A methionine on a helix of PTS sugar transporter subunit IIB nestles between the heavy and light chains of a designed antibody Fv. It is an oily spot in a charged neighborhood, with aspartates, lysines and an arginine nearby.

The target sequence: MKKIFLCCAAGMSTSMVMNKMKQAAAAQGIAVDIIAVSMDDFERTLPNYDCCLLGPQIKYKFEEFNKKAAAVGKRVAVIDSMDYGMMRGDKILAAALALLDEPSLNK

The starting design: VH: QVQLVQSGAEVKKPGSSVKVSCKASGGTFTSSYIHWVRQAPGQGLEWIGRIDLEDGETNYNQKFKGRATITADKSTSTAYMELSSLRSEDTAVYYCARHGGGFMDILAYWGQGTLVTVSS VL: QIQLTQSPSSLSASVGDRVTITCSASSSISIVYWYQQKPGKAPKAWIYYTSNLESGVPSRFSGSGSGTDYTLTISSLQPEDFATYYCQQGGELGYTFGGGTKVEIK

Co-folded model of the target and the binder:
């Protein structure tokens, strides 16, 4: 079961995006665990999840968070700004799953 | 290894339309978007819009809404941009472009450009 | 829609000079991207997320800024740095580019 967490500054948009992703996963019959946390919770959340998607408002944190995730063999990506604004949970989920299928440096 | 190959240069009369193609190949992509950006001679870059190759959904710069039509053929990994009601100020090099992995919103891969000249 | 204003529109400088290019946004944004373009070529992604250099970009390049004001700096200009530099922002309404800054070597 894939475990994805969204990391954003805060707000209703993040919860709505998470719910749209869950709806898309259910519609496709995909088993996922998806949560949304604030950027302050990144480090405590990372050990229990497979990848992190950053909301576009905090994309300046990408280098910091990606360095921490890479140290434990995990991936980070920034959510596409237009997909986020339109709450396209189906496209955001597809991007997360593609991220988990990318070859790592170790493979 | 990522390649974006565009159709050749075109000369058009005012009032006509043009359709430029962009074939994508190579690489693994986390994003399926193809963007279109133009550049008039001696001028800057202007974003026209984008299409998702997976489902054909588009986003347009409001300036071009009603004149630009972006389409795709998923089976050939080819995007198209059609601009109608051409005027001389539409003379430009038209580029297609794609995102790099992991870094949304920056366009890491560009086609070679297609010069469209609009003249009487 | 956010407008990006670059200044200067062009500049001439000598090899070894420190060069600073500015990009000003019509309203507050969080990030800019920079592209380098040489004549007859497509733009190249150069700096992402305001300050991060793309692979292969020399360390003499740097980016900084926040809010409405962003800069690209070349600490010691080299002959291969002559090009036009564009800033870009991306948001939910699409992408906008600055007007470009042409850098010429004296």
């Amino acid at each position: 079961m894939k475990k994805i967490f969204l990391c954003c500054a805060a707000g209703m948009s993040t919860s709505m995006v998470m719910n749209k992703m869950k709806q898309a996963a259910a519609a496709q019959g995909i088993a996922v665990d998806i949560i949304a946390v604030s950027m302050d919770d990144f480090e405590r959340t990372l050990p229990n999840y497979d990848c992190c998607l950053l909301g576009p408002q905090i994309k300046y944190k990408f280098e910091e968070f990606n360095k921490k995730a890479a140290a434990v063999g995990k991936r980070v990506a920034v959510i596409d700004s237009m997909d986020y604004g339109m709450m396209r949970g189906d496209k955001i989920l597809a991007a997360a799953l593609a991220l988990l299928d990318e070859p790592s440096l170790n493979k | 290894q990522v390649q974006l190959v565009q159709s050749g240069a075109e000369v058009k009369k005012p009032g006509s339309s043009v359709k430029v193609s962009c074939k994508a190949s190579g690489g693994t992509f986390t994003s399926s978007y193809i963007h279109w950006v133009r550049q008039a001679p001696g001028q800057g870059l202007e974003w026209i819009g984008r299409i998702d190759l997976e489902d054909g959904e588009t986003n347009y710069n409001q300036k071009f809404k009603g004149r630009a039509t972006i389409t795709a053929d998923k089976s050939t990994s080819t995007a198209y941009m059609e601009l109608s009601s051409l005027r001389s100020e539409d003379t430009a090099v038209y580029y297609c472009a794609r995102h790099g992995g992991g870094f949304m919103d920056i366009l890491a891969y560009w086609g070679q450009g297609t010069l469209v000249t609009v003249s009487s | 829609q956010i407008q990006l204003t670059q200044s200067p529109s062009s500049l001439s400088a000598s090899v070894g000079d420190r060069v600073t290019i500015t990009c000003s946004a019509s309203s507050s944004i969080s990030i800019v991207y920079w592209y380098q373009q040489k004549p007859g070529k497509a733009p190249k992604a150069w700096i992402y997320y305001t300050s991060n250099l793309e692979s292969g970009v020399p360390s003499r390049f740097s980016g900084s800024g926040s809010g409405t004001d962003y800069t690209l700096t070349i600490s010691s200009l080299q002959p291969e740095d002559f090009a036009t530099y564009y800033c870009q922002q991306g948001g939910e309404l699409g992408y906008t580019f600055g007007g470009g800054t042409k850098v010429e070597i004296k």

Every structure here, and every rise or fall in binding, is a prediction that no experiment has checked. Antibody residues carry H: or L: for the heavy or light chain, target residues have no prefix, and numbering runs sequentially along each chain.

What happens with valine in place of H:Thr30 and alanine in place of L:Tyr48?

Result: Computed binding holds about level, and the starting design stays. The threonine rests against Glu102, whereas valine only grazes it and Leu99. Neither side chain at framework position L:48 makes a lasting target contact in this comparison.

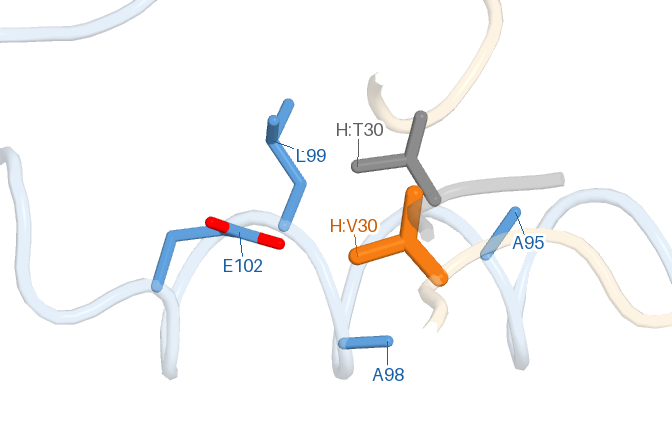
Valine in place of H:Thr30 near Leu99 and Glu102, with the old side chain gray, the new one orange and target residues blue. These views use one predicted model apiece and draw its polar contacts as dashes; the text goes by what most predictions agree on, which may be fewer bonds.

How about lysine in place of H:Tyr33 and tryptophan in place of L:Ile31?

Result: The calculation disfavors the pair. The tyrosine hydrogen-bonds to Asp83, and the isoleucine leans on Lys59. The variant cannot be placed reliably on the target, so its new contacts are unknown and either swap could be responsible.

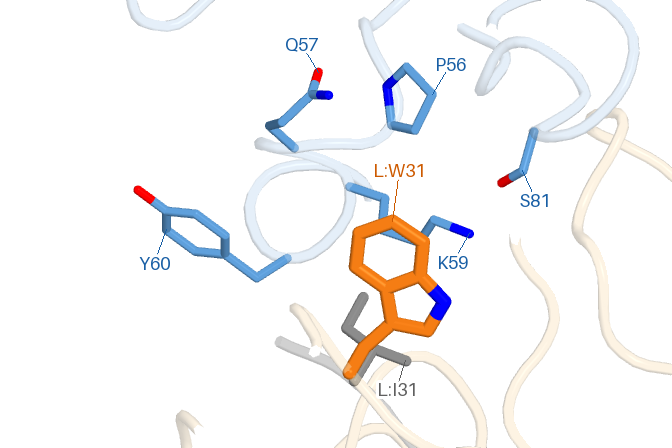
Tryptophan in place of L:Ile31, with Lys59 and Tyr60.

What do arginines do in place of both L:Gly94 and L:Tyr95?

Result: Computed binding drops sharply. The tyrosine lies against Met82, the methionine between the chains, and the glycine brushes it. No dependable pose emerges, but long, charged side chains plausibly suit this nonpolar spot poorly.

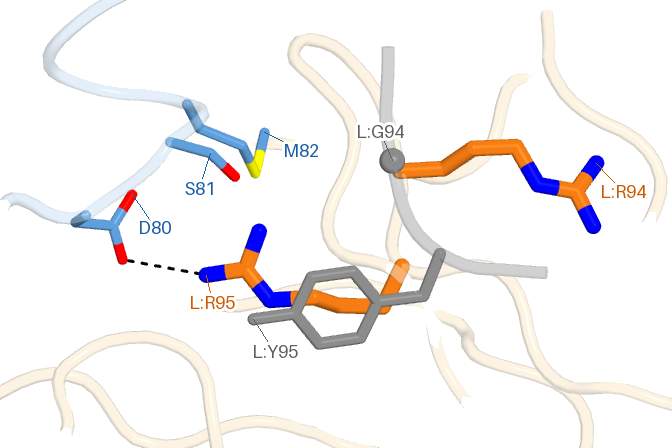
Arginines in place of L:Gly94 and L:Tyr95, with Asp80, Ser81 and Met82.

What about arginine in place of H:Ser32 and glycine in place of H:Glu57?

Result: Computed binding goes up, and both swaps enter the best design so far. The contacts do not explain why. Glycine gives up a salt bridge to Arg88, and the arginine, replacing a serine with no stable contact, sits near the similarly charged Lys91.

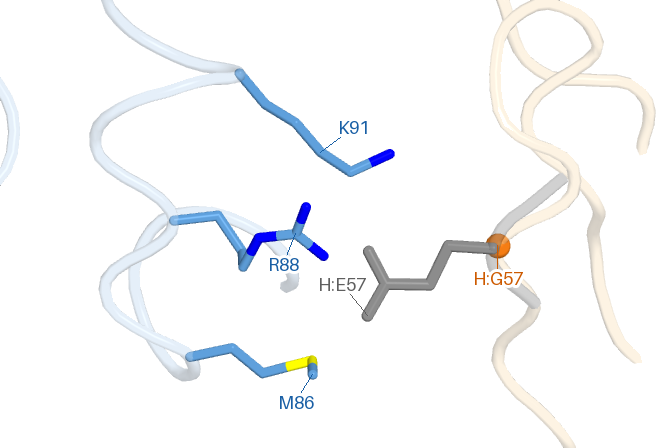
Glycine in place of H:Glu57, with Met86, Arg88 and Lys91.

How does this design respond to asparagine in place of H:Asp105 and lysine in place of L:Glu92?

Result: The variant is expected to reduce affinity greatly. The aspartate's salt bridge to Lys59 disappears, and asparagine only skims Val78, Ile79 and Asp80. Lysine keeps the glutamate's contact with Gly85, while light-chain contacts with Tyr60 and Glu63 are lost elsewhere. The broken bridge is a likely cause, though both swaps remove negative charge.

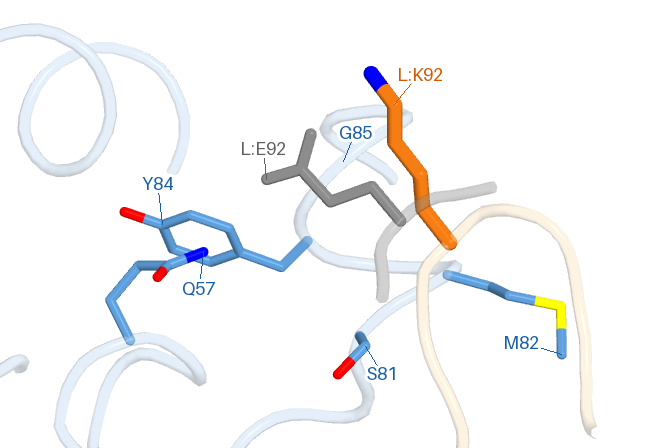
Lysine in place of L:Glu92, with Ser81 and Gly85.

What does aspartate do in place of L:Gly90?

Result: This swap is favored by the calculation and carried forward. Glycine hardly reaches Lys59 or Ser81, but aspartate forms a salt bridge with Lys59. Giving that lysine an acidic partner alongside H:Asp105 appears to outweigh the loss of L:Tyr48's packing against Glu63.

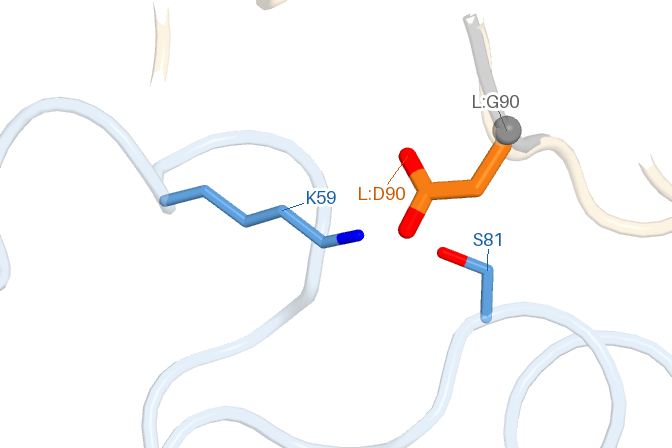
Aspartate in place of L:Gly90, with Lys59 and Ser81.

And aspartate in place of H:Gly102, with phenylalanine in place of L:Ile31?

Result: Computed binding goes down. Neither residue at H:102 holds a steady contact, and phenylalanine meets Lys59 and Tyr60 as isoleucine does. Some packing is even gained elsewhere, so the contacts leave the decline unexplained.

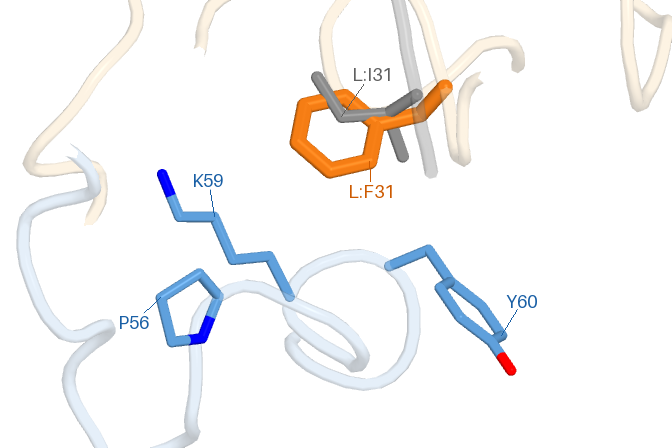
Phenylalanine in place of L:Ile31, with Pro56, Lys59 and Tyr60.

What follows from phenylalanine in place of H:Tyr33 and serine in place of H:Phe103?

Result: The calculation strongly disfavors this variant, which has no trustworthy pose. One swap removes the hydroxyl suited to hydrogen bonding with Asp83, and the other removes a ring lying against Ala77 and Leu99. Either loss could matter.

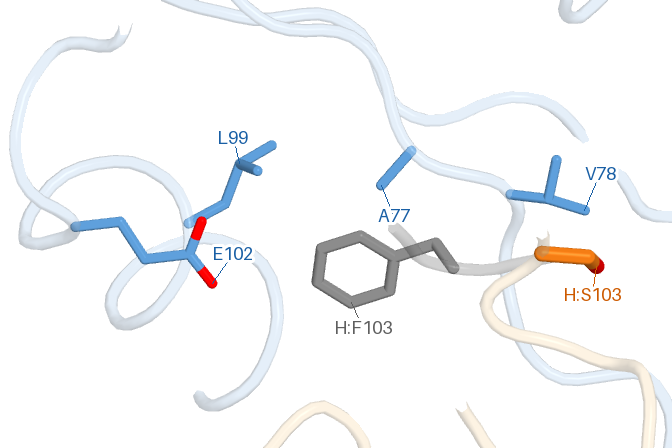
Serine in place of H:Phe103, laid onto the earlier design's pose, with Ala77 and Leu99.

How about histidine in place of H:Phe103 and phenylalanine in place of L:Tyr49?

Result: Expected affinity is about the same, and neither swap is kept. Histidine lets go of Ala77 and Leu99, while phenylalanine preserves the tyrosine's contacts with Lys59, Phe62 and Val78. A new salt bridge from H:Asp55 to Arg88 may compensate, or the packing at H:103 may be dispensable.

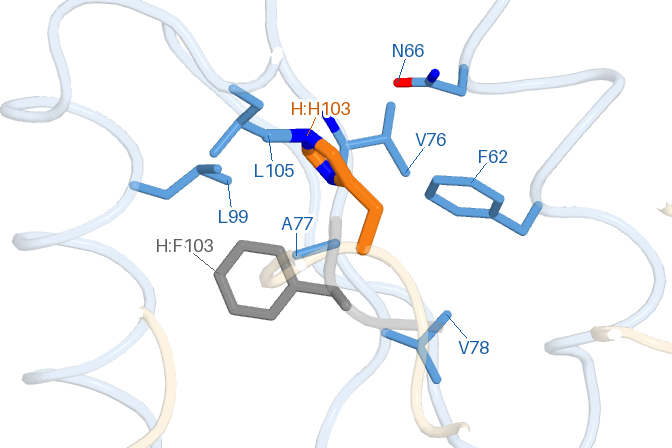
Histidine in place of H:Phe103, with Phe62, Ala77 and Leu99.

What happens with arginine in place of L:Asn52 and threonine in place of L:Glu92?

Result: Together they are expected to reduce affinity. Arginine still touches Glu63, without forming a salt bridge, and threonine still touches Gly85. These contacts reveal little, although a more positive binder may be a poorer match for the site's basic residues.

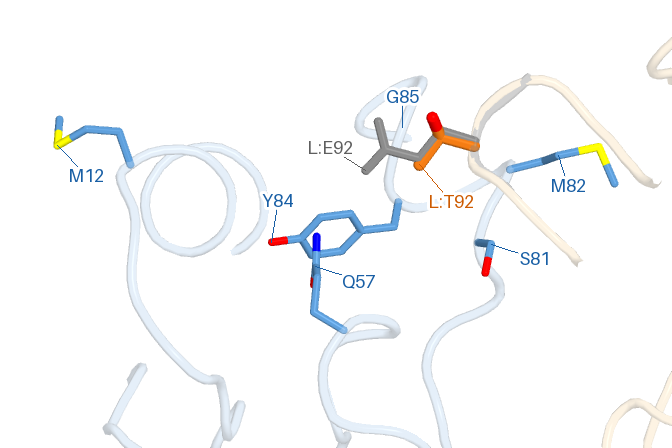
Threonine in place of L:Glu92, with Ser81 and Gly85.

What if glutamate returns in place of H:Gly57?

Result: Computed binding is essentially unchanged, so glycine stays. Glutamate makes salt bridges to Arg88 and Lys91 that glycine cannot, but the cost of shedding water may cancel their benefit. This suggests that the earlier paired gain owes more to H:Arg32, though the surrounding design now differs.

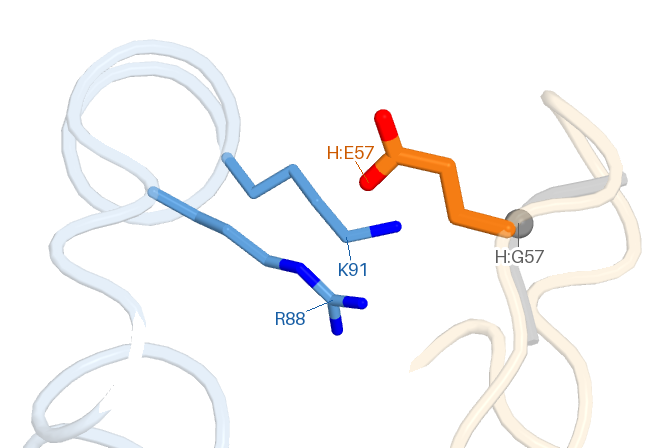
Glutamate in place of H:Gly57, with Arg88 and Lys91.

What comes of histidine in place of H:Arg50 and glutamine in place of L:Glu92?

Result: Computed binding falls steeply. Arginine bridges to both Asp80 and Asp83 while resting on Met82, and the shorter, mostly neutral histidine keeps only the methionine contact. Glutamine stays against Gly85. The missing bridges are the likeliest explanation, but the lost charge at L:92 could contribute.

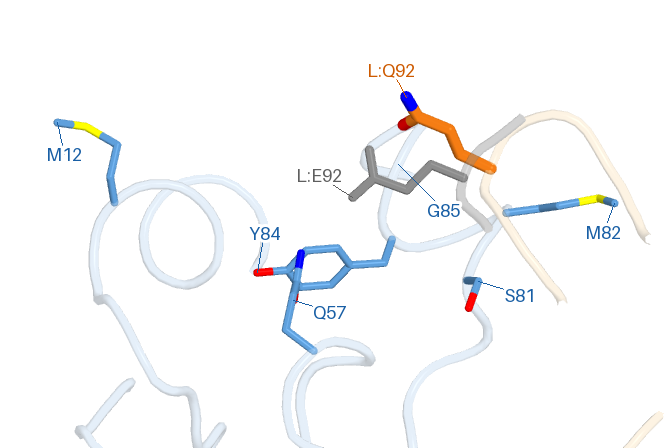
Glutamine in place of L:Glu92, with Met82 and Gly85.

What about leucine in place of L:Asn52 and aspartate in place of L:Gly91?

Result: The pair is expected to enhance affinity and joins the best design so far. Leucine keeps the Glu63 contact and also reaches Phe62, a natural partner for a nonpolar side chain. Aspartate, like glycine, only brushes Ser81 and Met82. Elsewhere, L:Asp90 gains a hydrogen bond to Ser81, while L:Tyr49 leaves Lys59 and L:Glu92 leaves Gly85. Either swap could supply the gain.

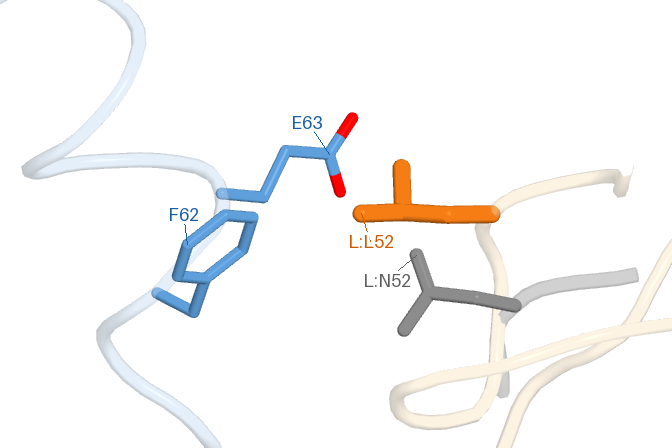
Leucine in place of L:Asn52, with Phe62 and Glu63.

How do glutamate in place of H:Asn59 and lysine in place of H:Gly101 fare?

Result: The calculation shows no clear preference, and neither is adopted. Glutamate stays on Met82 and turns a hydrogen bond with Arg88 into a salt bridge, perhaps offset by the loss of H:Thr58's backbone bond to that arginine. Lysine, like glycine, makes only glancing contact around Glu102.

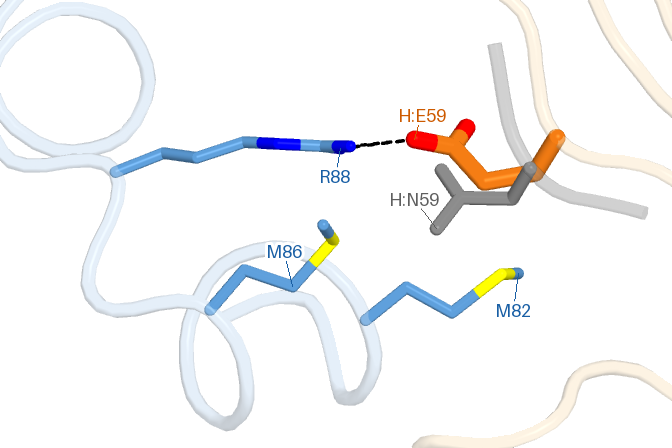
Glutamate in place of H:Asn59, with Met82, Met86 and Arg88.

What does aspartate do in place of L:Gly94?

Result: Computed binding goes down by a wide margin. With no reliable pose, the new contacts are unknown. Both this variant and the one with arginine here fare poorly, suggesting that the spot beside Met82 needs glycine's small size or backbone freedom.

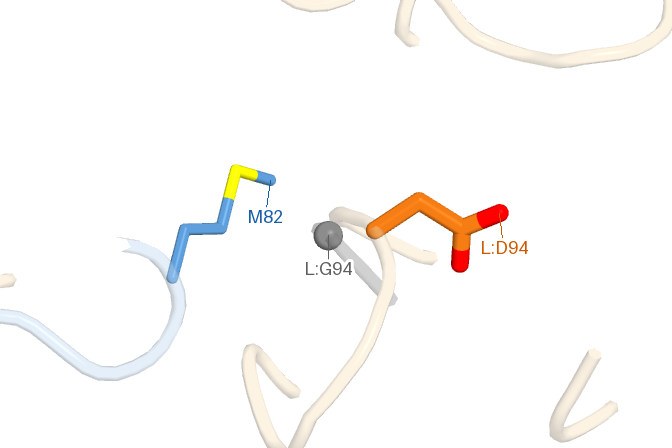
Aspartate in place of L:Gly94, with Met82.

The best design overall carries H:Arg32, H:Gly57, L:Leu52, L:Asp90 and L:Asp91, and the calculation favors it strongly over the start.

Its sequence: VH: QVQLVQSGAEVKKPGSSVKVSCKASGGTFTSRYIHWVRQAPGQGLEWIGRIDLEDGGTNYNQKFKGRATITADKSTSTAYMELSSLRSEDTAVYYCARHGGGFMDILAYWGQGTLVTVSS VL: QIQLTQSPSSLSASVGDRVTITCSASSSISIVYWYQQKPGKAPKAWIYYTSLLESGVPSRFSGSGSGTDYTLTISSLQPEDFATYYCQQDDELGYTFGGGTKVEIK

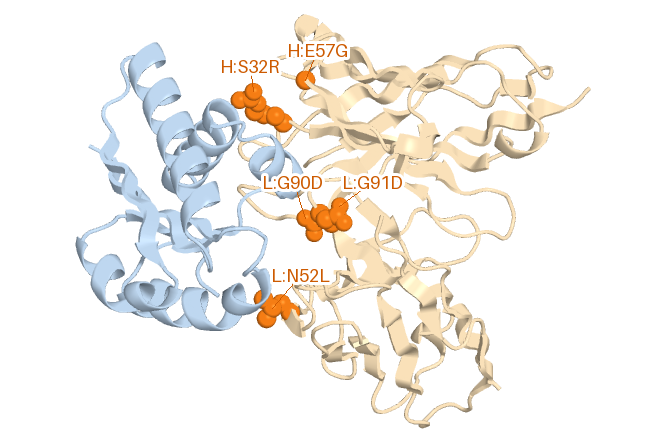
The final complex, with the target pale blue, the binder pale orange and side chains that differ from the start as orange spheres.

For this target, the predictions favor precisely placed charges around a snugly held methionine. Lys59 is best met by aspartates at H:105 and L:90, with the latter supported by a single swap. Asp80 and Asp83 pair with arginine at H:50, and Asp83 also takes a hydrogen bond from tyrosine at H:33. H:Asp52 and H:Asp55 bridge to Lys91, though no variant tests them.

The favored packing surrounds Met82 with H:Trp47, H:Arg50, H:Asn59 and L:Tyr95, leaving glycine at L:94. It also sets an aromatic ring at L:49 and leucine at L:52 against Phe62, and isoleucine at L:31 against Lys59 and Tyr60.

The predictions argue against charged side chains at L:94 and, on the evidence of paired swaps, against bulky rings at L:31 or giving up H:Tyr33, H:Arg50, H:Asp105 or L:Glu92. Extra salt bridges to Arg88 bring no clear computed gain, so a charge pair's value appears to depend on where it sits.